The binder covers a patch of Planococcus koreensis plastocyanin built mostly from loops, where proline, isoleucine, tyrosine and leucine side chains lie among polar neighbours.

Target sequence: MSSKKFGLMLSAGILMLGACGEETPEAPEAESGAASELLSNGDKTSFVFKEEGEYSIFCEPHPIMEMTVIVEEGADQSGEVAIDIANYAFSENNITVAPGTTIVWTNKEQLEHNVSIK

Starting minibinder, 74 residues: QLSIMEIAKLIVKLIAEADKNPEGVSWKEVQEAADELDEIYMEAKRLGEDNPRVQRRMERLARRIERLIRRAQQ

Here is the predicted structure of the unmutated complex.
């Protein structure tokens, strides 16, 4: 009875929310060379990770900021996963997700950042 | 003697101080410090973190960040 899975998508503050789906187009697929626009404070970006493998993520203006996404069948994390960008870092150094997972990064600080895939 | 990670920790502290006192340190000043650290990081990848020029650049940046932190705390 995991209407909570559906409700968790809606706990992003959007239970009335089917309307909000129209304003959030499908995330672009993660692939080598993909990059988001620069994110101001509060902005979000996302990628969907369909293919198994290891993805190196970095911030282009701040390449010291890196994290790794591992995509593998049977991983515990799936659906939509949130990561913050704050304190001159991604909130996770490493994360493992199932194929088809969308990762959403939110910039929580005043410095501009982006999300780029090597 | 200094490491890239030690300077990154100073950047984190500077960010926290600028949040508390935007009159004491501007976000432009924070951005400039972060940008310099990333330039030093790129040079360290080529020359090594122990390279004397890289170390001198890190020392100067650390002193600059420490001055900004002190100014924000006044």
């Amino acid at each position: 009875m995991s209407s909570k899975k559906f409700g968790l998508m809606l706990s992003a503050g959007i239970l009335m929310l089917g309307a909000c789906g129209e304003e959030t187009p499908e995330a672009p697929e993660a692939e080598s060379g993909a990059a988001s626009e620069l994110l101001s404070n509060g902005d979000k970006t996302s990628f969907v990770f369909k293919e198994e493998g290891e993805y190196s993520i970095f911030c282009e203006p701040h390449p010291i900021m890196e994290m790794t996404v591992i995509v593998e069948e049977g991983a515990d994390q799936s659906g939509e996963v949130a990561i913050d960008i704050a304190n001159y870092a991604f909130s996770e150094n490493n994360i493992t997700v199932a194929p088809g997972t969308t990762i959403v990064w939110t910039n929580k600080e005043q410095l501009e950042h982006n999300v780029s895939i090597k | 003697q200094l490491s890239i990670m030690e300077i990154a920790k100073l950047i984190v502290k500077l960010i926290a101080e600028a949040d508390k006192n935007p009159e004491g340190v501007s976000w432009k000043e924070v951005q400039e410090a972060a940008d310099e650290l990333d330039e030093i990081y790129m040079e360290a990848k080529r020359l090594g973190e122990d390279n004397p020029r890289v170390q001198r650049r890190m020392e100067r940046l650390a002193r600059r960040i420490e001055r900004l932190i002190r100014r924000a705390q006044q």

All structures and binding outcomes here are computed, not measured.

Two binder helices face the target at the start. From helix 1, Ile4, Ile11 and Ile15 rest against target Ile64, Tyr88 and Leu111, respectively. From helix 2, Trp27, Val30 and Gln31 gather around target Leu111, while Ala34, Asp38 and Tyr41 meet target Tyr88, Pro63 and Ile64, respectively.

## Trial 1: I11Y+I15M

The substitutions I11Y+I15M seem to hurt predicted binding. The two binder isoleucines cover target Tyr88 and Leu111, and without them no reliable complex is modelled. A bulky ring and a flexible methionine may fit these surfaces less well, but their effects cannot be separated.

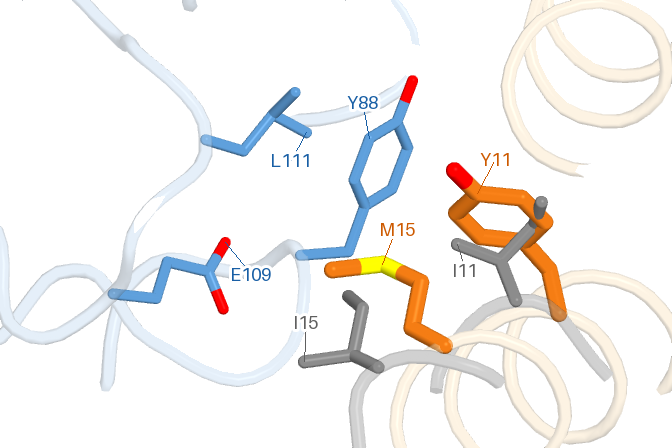
I11Y and I15M near target Tyr88, Glu109 and Leu111, with old side chains gray, new ones orange and target residues blue. Each close-up shows one of several predicted models, with close polar atoms joined by dashes; a bond that most other predictions lack is treated as absent in the text.

## Trial 2: V12W+A34K

In the V12W+A34K variant, the predicted interaction is weakened. Binder Val12 only grazes target Asn87 and Tyr88, whereas Ala34 lies against that tyrosine and hydrogen-bonds to it through the binder backbone. The variant cannot be placed confidently, possibly because one or both larger side chains crowd the tyrosine.

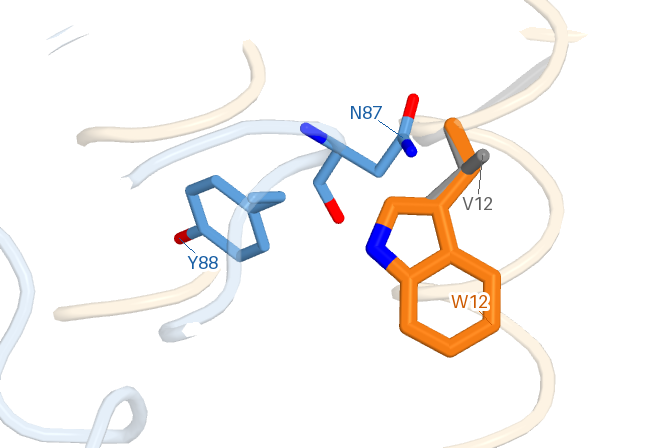
V12W, laid onto the earlier design's pose, beside target Asn87 and Tyr88.

## Trial 3: D38S

Given D38S, the variant is expected to far surpass the starting design in binding. Binder Asp38 rests on target Pro63, while serine instead hydrogen-bonds to the backbone of target Pro61. Elsewhere, binder Leu37 gains packing against target Ile64, and binder Trp27 and Ala34 lose theirs against target Leu111 and Tyr88, respectively.

A carboxylate is costly to strip of water beside a nonpolar ring. The small, neutral serine plausibly avoids that cost while satisfying a backbone polar group. This variant becomes the working design.

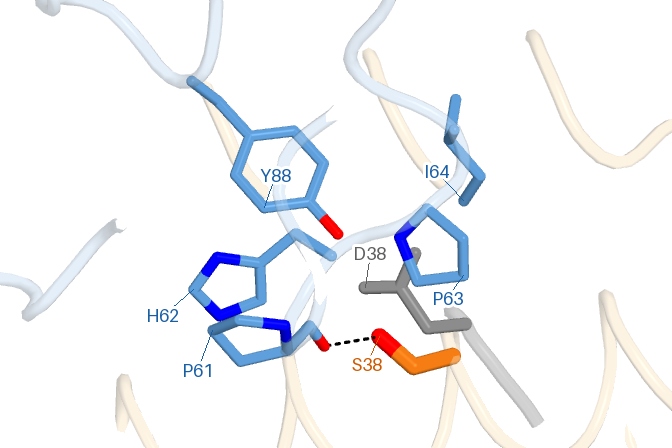
D38S beside target Pro61, His62 and Pro63.

## Trial 4: I15Y

For binding, I15Y is predicted to be strongly detrimental. In the working design, Ile15 touches both target Tyr88 and Leu111, but tyrosine here yields no dependable binding mode. Its rigid ring is probably too large for the space, and Ile15 stays.

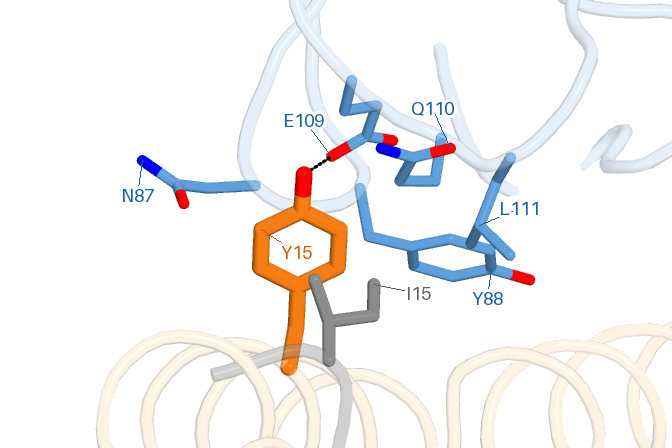
I15Y near target Tyr88, Glu109 and Leu111.

## Trial 5: D19N+Q31E

The pair D19N+Q31E is computed to be favorable for binding. Binder position 19 makes no lasting target contact as either residue. Binder Glu31 keeps the glutamine's contact with target Leu111 but loses its hydrogen bond to target His62, so the contacts do not explain the gain. Neither substitution can be credited alone, and both enter the working design.

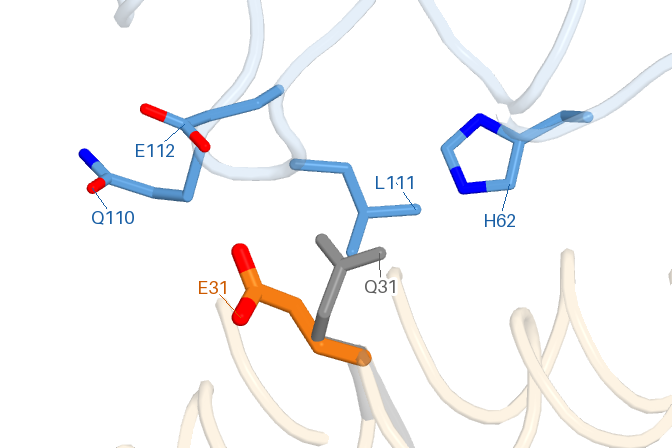
Q31E near target His62, Gln110, Leu111 and Glu112.

## Trial 6: A8K+K13E

Carrying A8K+K13E, the modelled complex appears about as stable as that of the working design. Binder Ala8 just reaches target Tyr88, whereas lysine lies against both it and target Ile64. Binder position 13 stays out of steady contact. Binder Val12 and Met42 gain contacts with target Asn87 and Pro63, respectively, and binder Tyr41 hydrogen-bonds to target Glu66. The added contacts bring no evident advantage, and the pair is not kept.

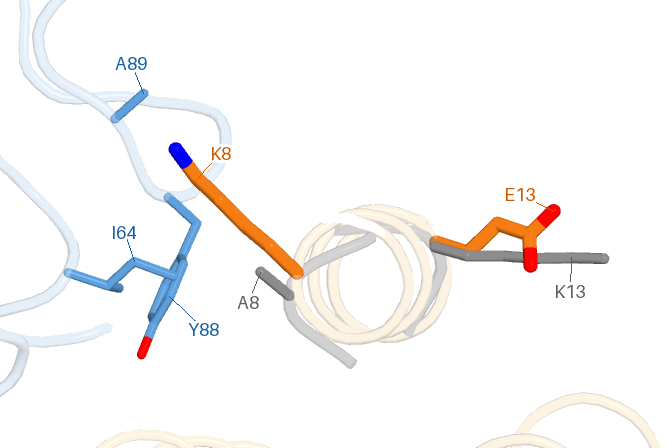
A8K and K13E with target Ile64, Tyr88 and Ala89.

## Trial 7: I11M+V30S

Together, I11M+V30S seem to hurt predicted binding severely. Binder Met11 still meets target Tyr88, as isoleucine does, but binder Ser30 scarcely reaches target Leu111, which valine covers. Losing that nonpolar contact is a likely cause, although the methionine may also contribute.

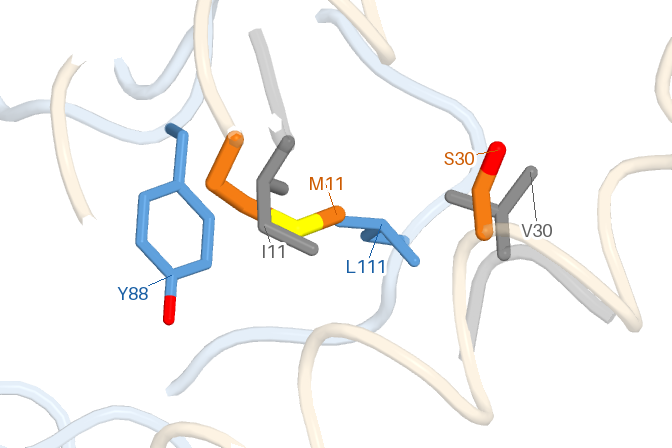
I11M and V30S with target Tyr88 and Leu111.

## Trial 8: L37F+R46E

In the L37F+R46E variant, the predicted interaction is essentially preserved. Binder Phe37 takes over the leucine's contacts with target Ile64 and Tyr88, and the charge reversal at binder position 46 lies outside the interface. Binder Met42 gains contact with target Pro63 as binder Ile4 loses target Ile64. The working design is unchanged.

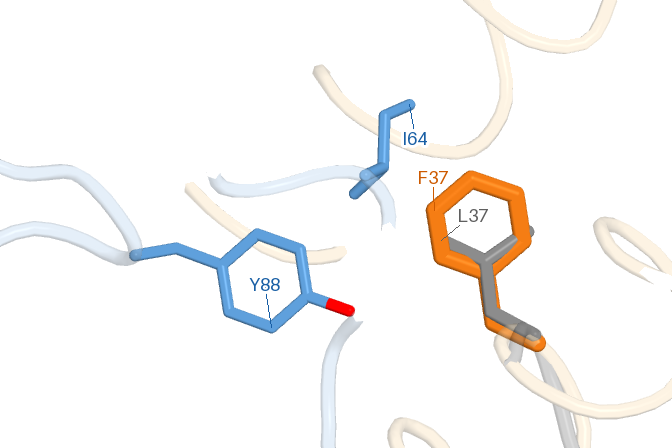
L37F beside target Ile64 and Tyr88.

## Trial 9: A8K+R46E

Given A8K+R46E, the variant is expected to roughly equal the working design in binding. Binder Lys8 again reaches target Ile64 and Tyr88, and binder Met42 meets target Pro63. Binder position 46 has no steady partner on the target, which may be why its charge matters little. Neither substitution is kept.

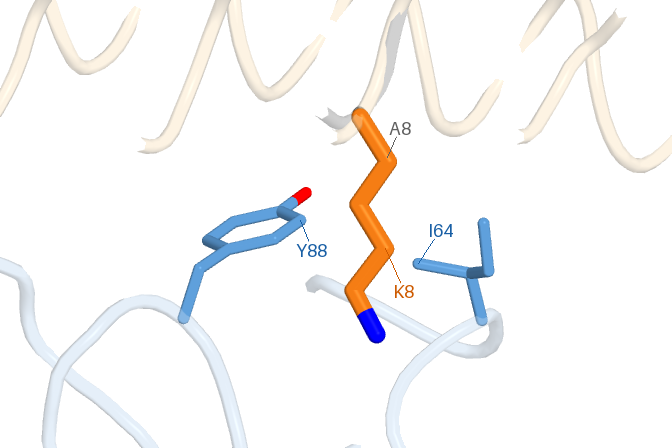
A8K beside target Ile64 and Tyr88.

## Trial 10: L37F

Alone, L37F is predicted to be neutral for binding. The ring covers target Ile64 and Tyr88 as leucine does, and the binder again trades its Ile4 contact for one from Met42. The site apparently accepts either large hydrophobic residue, and Leu37 stays.

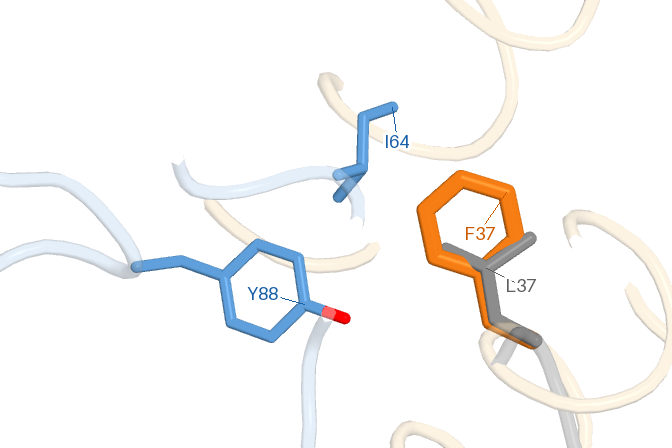
L37F with target Ile64 and Tyr88.

## Trial 11: E31F+S38W

The pair E31F+S38W is computed to be highly unfavorable. In the working design, Glu31 leans on target Leu111 and Ser38 bonds to the backbone of target Pro61, but the variant has no well-defined placement. Tryptophan probably cannot fit where serine approaches the loop so closely, though the phenylalanine may share responsibility.

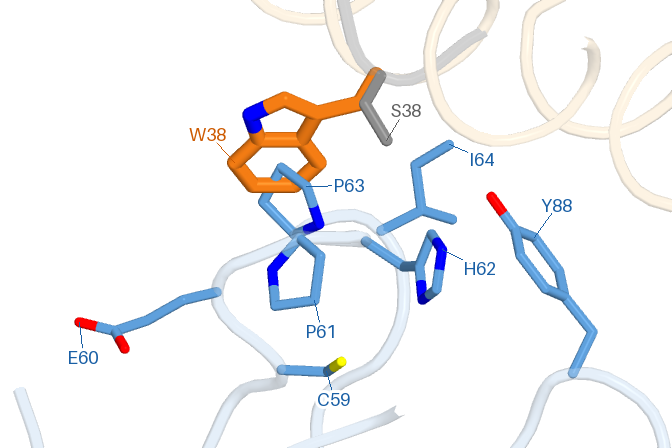
S38W, laid onto the earlier design's pose, near target Pro61, His62, Pro63 and Tyr88.

## Trial 12: I4M+I15E

Carrying I4M+I15E, the modelled complex appears about as stable as that of the working design. Binder Met4 retains little of the isoleucine's contact with target Ile64. Binder Glu15 exchanges packing against target Leu111 for a hydrogen bond to the backbone of target Tyr88, close to the like charge of target Glu109. Binder Ala8 and Val12 settle against target Tyr88 and Asn87, respectively. These gains may offset the repulsion and lost packing, and the pair is not kept.

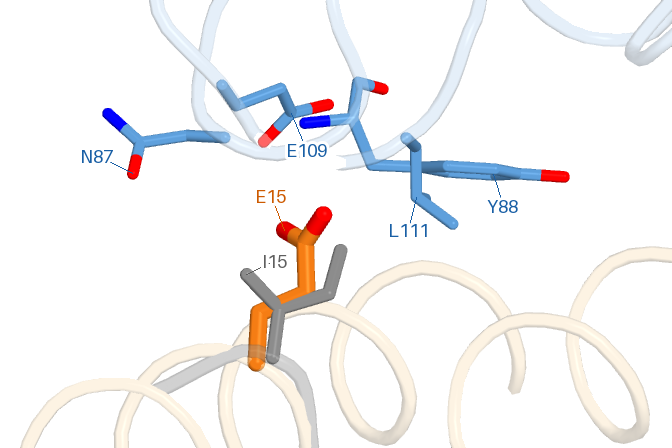
I15E near target Asn87, Tyr88, Glu109 and Leu111.

## Trial 13: W27N+L37A

The substitutions W27N+L37A seem to hurt predicted binding greatly. Binder Asn27 still touches target Gln110, as tryptophan does, while binder Ala37 loses target Ile64 and only brushes Tyr88. Binder Ala34 gains contact with target Leu111. A gap left by the leucine could explain the result, but the loss of the broad tryptophan ring may also matter.

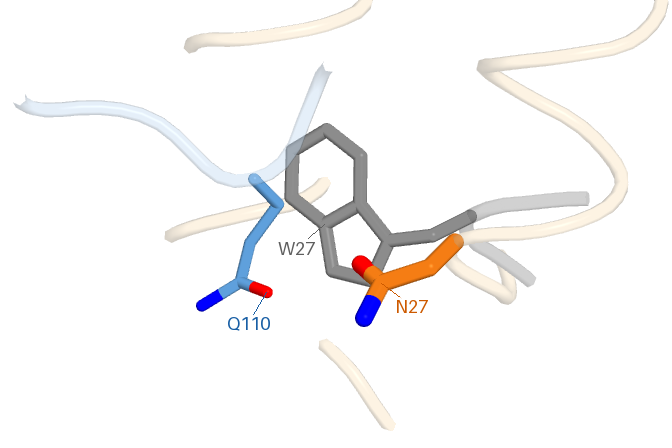
W27N beside target Gln110.

## Trial 14: A8K

With A8K alone, the predicted interaction is preserved. Lysine again extends beyond alanine's reach onto target Ile64 and Tyr88, and binder Met42 meets target Pro63. The cost of ordering a flexible, charged side chain may cancel the extra packing. The working design keeps Ala8.

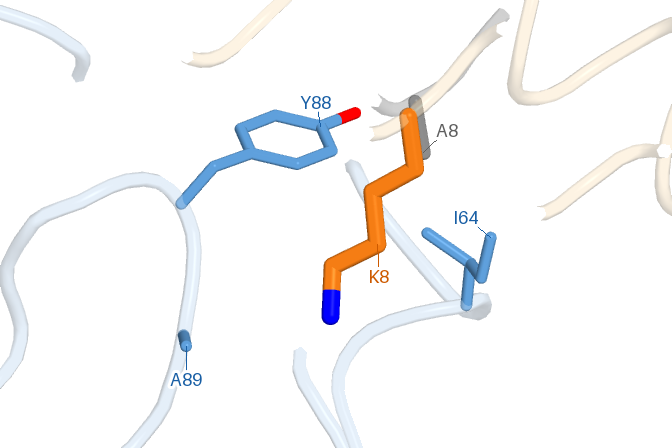
A8K near target Ile64, Tyr88 and Ala89.

## Trial 15: E31S+Y41H

Given E31S+Y41H, the variant is expected to bind about as well as the working design. Binder Ser31 gives up most of the glutamate's contact with target Leu111, while binder His41 keeps the tyrosine's contacts with target Pro63 and Ile64. This suggests that packing from position 31 is dispensable and that a smaller ring suffices at 41. Neither substitution is adopted.

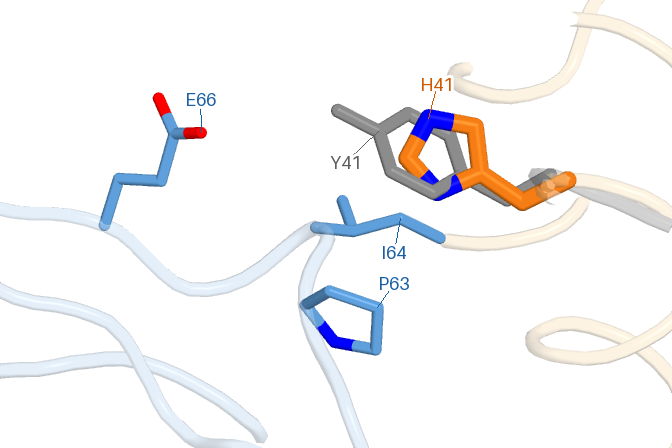
Y41H beside target Pro63, Ile64 and Glu66.

## Trial 16: A34P+D35Q

For binding, A34P+D35Q is predicted to be strongly detrimental. Binder Ala34 lightly touches target His62 and Tyr88, whereas proline presses against target Tyr88 and Leu111. Binder Gln35 loses the aspartate's faint contact with target His62, and binder Val30 and Glu31 both lose their packing against target Leu111. Proline lacks the amide hydrogen a helix needs and may distort helix 2, although it is not tested alone.

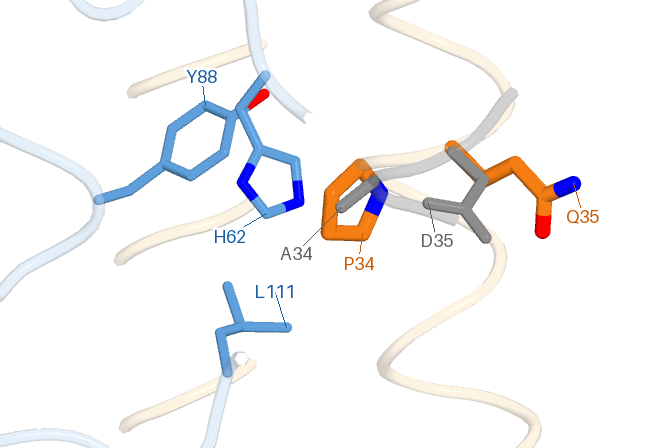
A34P and D35Q with target His62, Tyr88 and Leu111.

## Trial 17: V30W+S38A

The pair V30W+S38A is computed to be highly unfavorable, and no reliable complex emerges. Tryptophan may overfill the space where binder Val30 meets target Leu111, and alanine lacks the hydroxyl with which binder Ser38 can bond to the backbone of target Pro61. Either change could account for the loss.

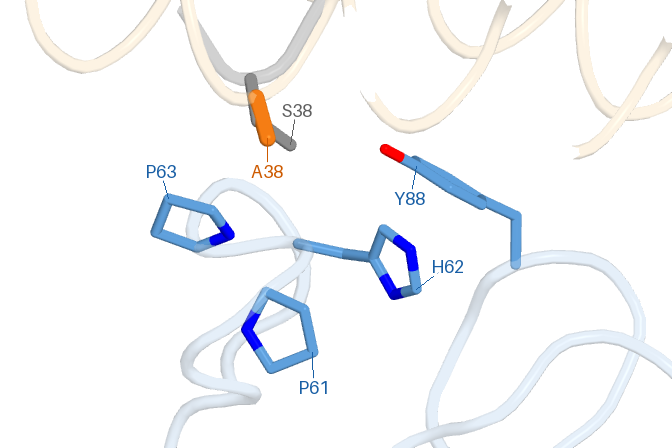
S38A near target Pro61, His62, Pro63 and Tyr88.

## Final design

The best design overall is that of trial 5, carrying D19N+Q31E+D38S. Its interface is modelled with confidence, and it is predicted to bind far better than the starting design.

Final sequence: QLSIMEIAKLIVKLIAEANKNPEGVSWKEVEEAADELSEIYMEAKRLGEDNPRVQRRMERLARRIERLIRRAQQ

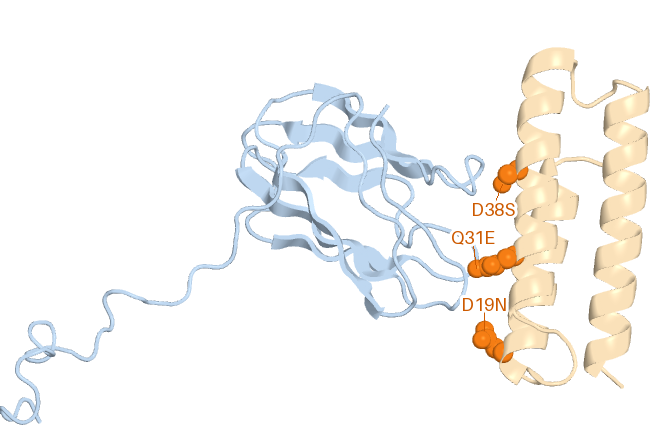
The whole final complex, with the target pale blue, the binder pale orange and the side chains changed by D19N+Q31E+D38S as orange spheres.

## What the target wants

The predictions favor a binder that covers target Pro63, Ile64, Tyr88 and Leu111 with nonpolar surface and offers a hydrogen bond to the backbone of target Pro61. The clearest preference is for small, neutral serine over aspartate at binder position 38.

On the binder, aliphatic residues at 11, 15 and 30, leucine or phenylalanine at 37, and tyrosine or histidine at 41 supply the packing, flanked by Ile4 and Trp27. Glutamate at 15 is tolerated alongside I4M, and Asn19 and Glu31 are favored as a pair. Extra contacts from Lys8 bring no predicted gain.

The predictions argue directly against tyrosine at binder position 15. Less certainly, because the evidence comes from paired substitutions, they disfavor bulky aromatics at 11, 12, 30 and 38, lysine or proline at 34, smaller side chains at 27, 30 and 37, and removal of the hydroxyl at 38.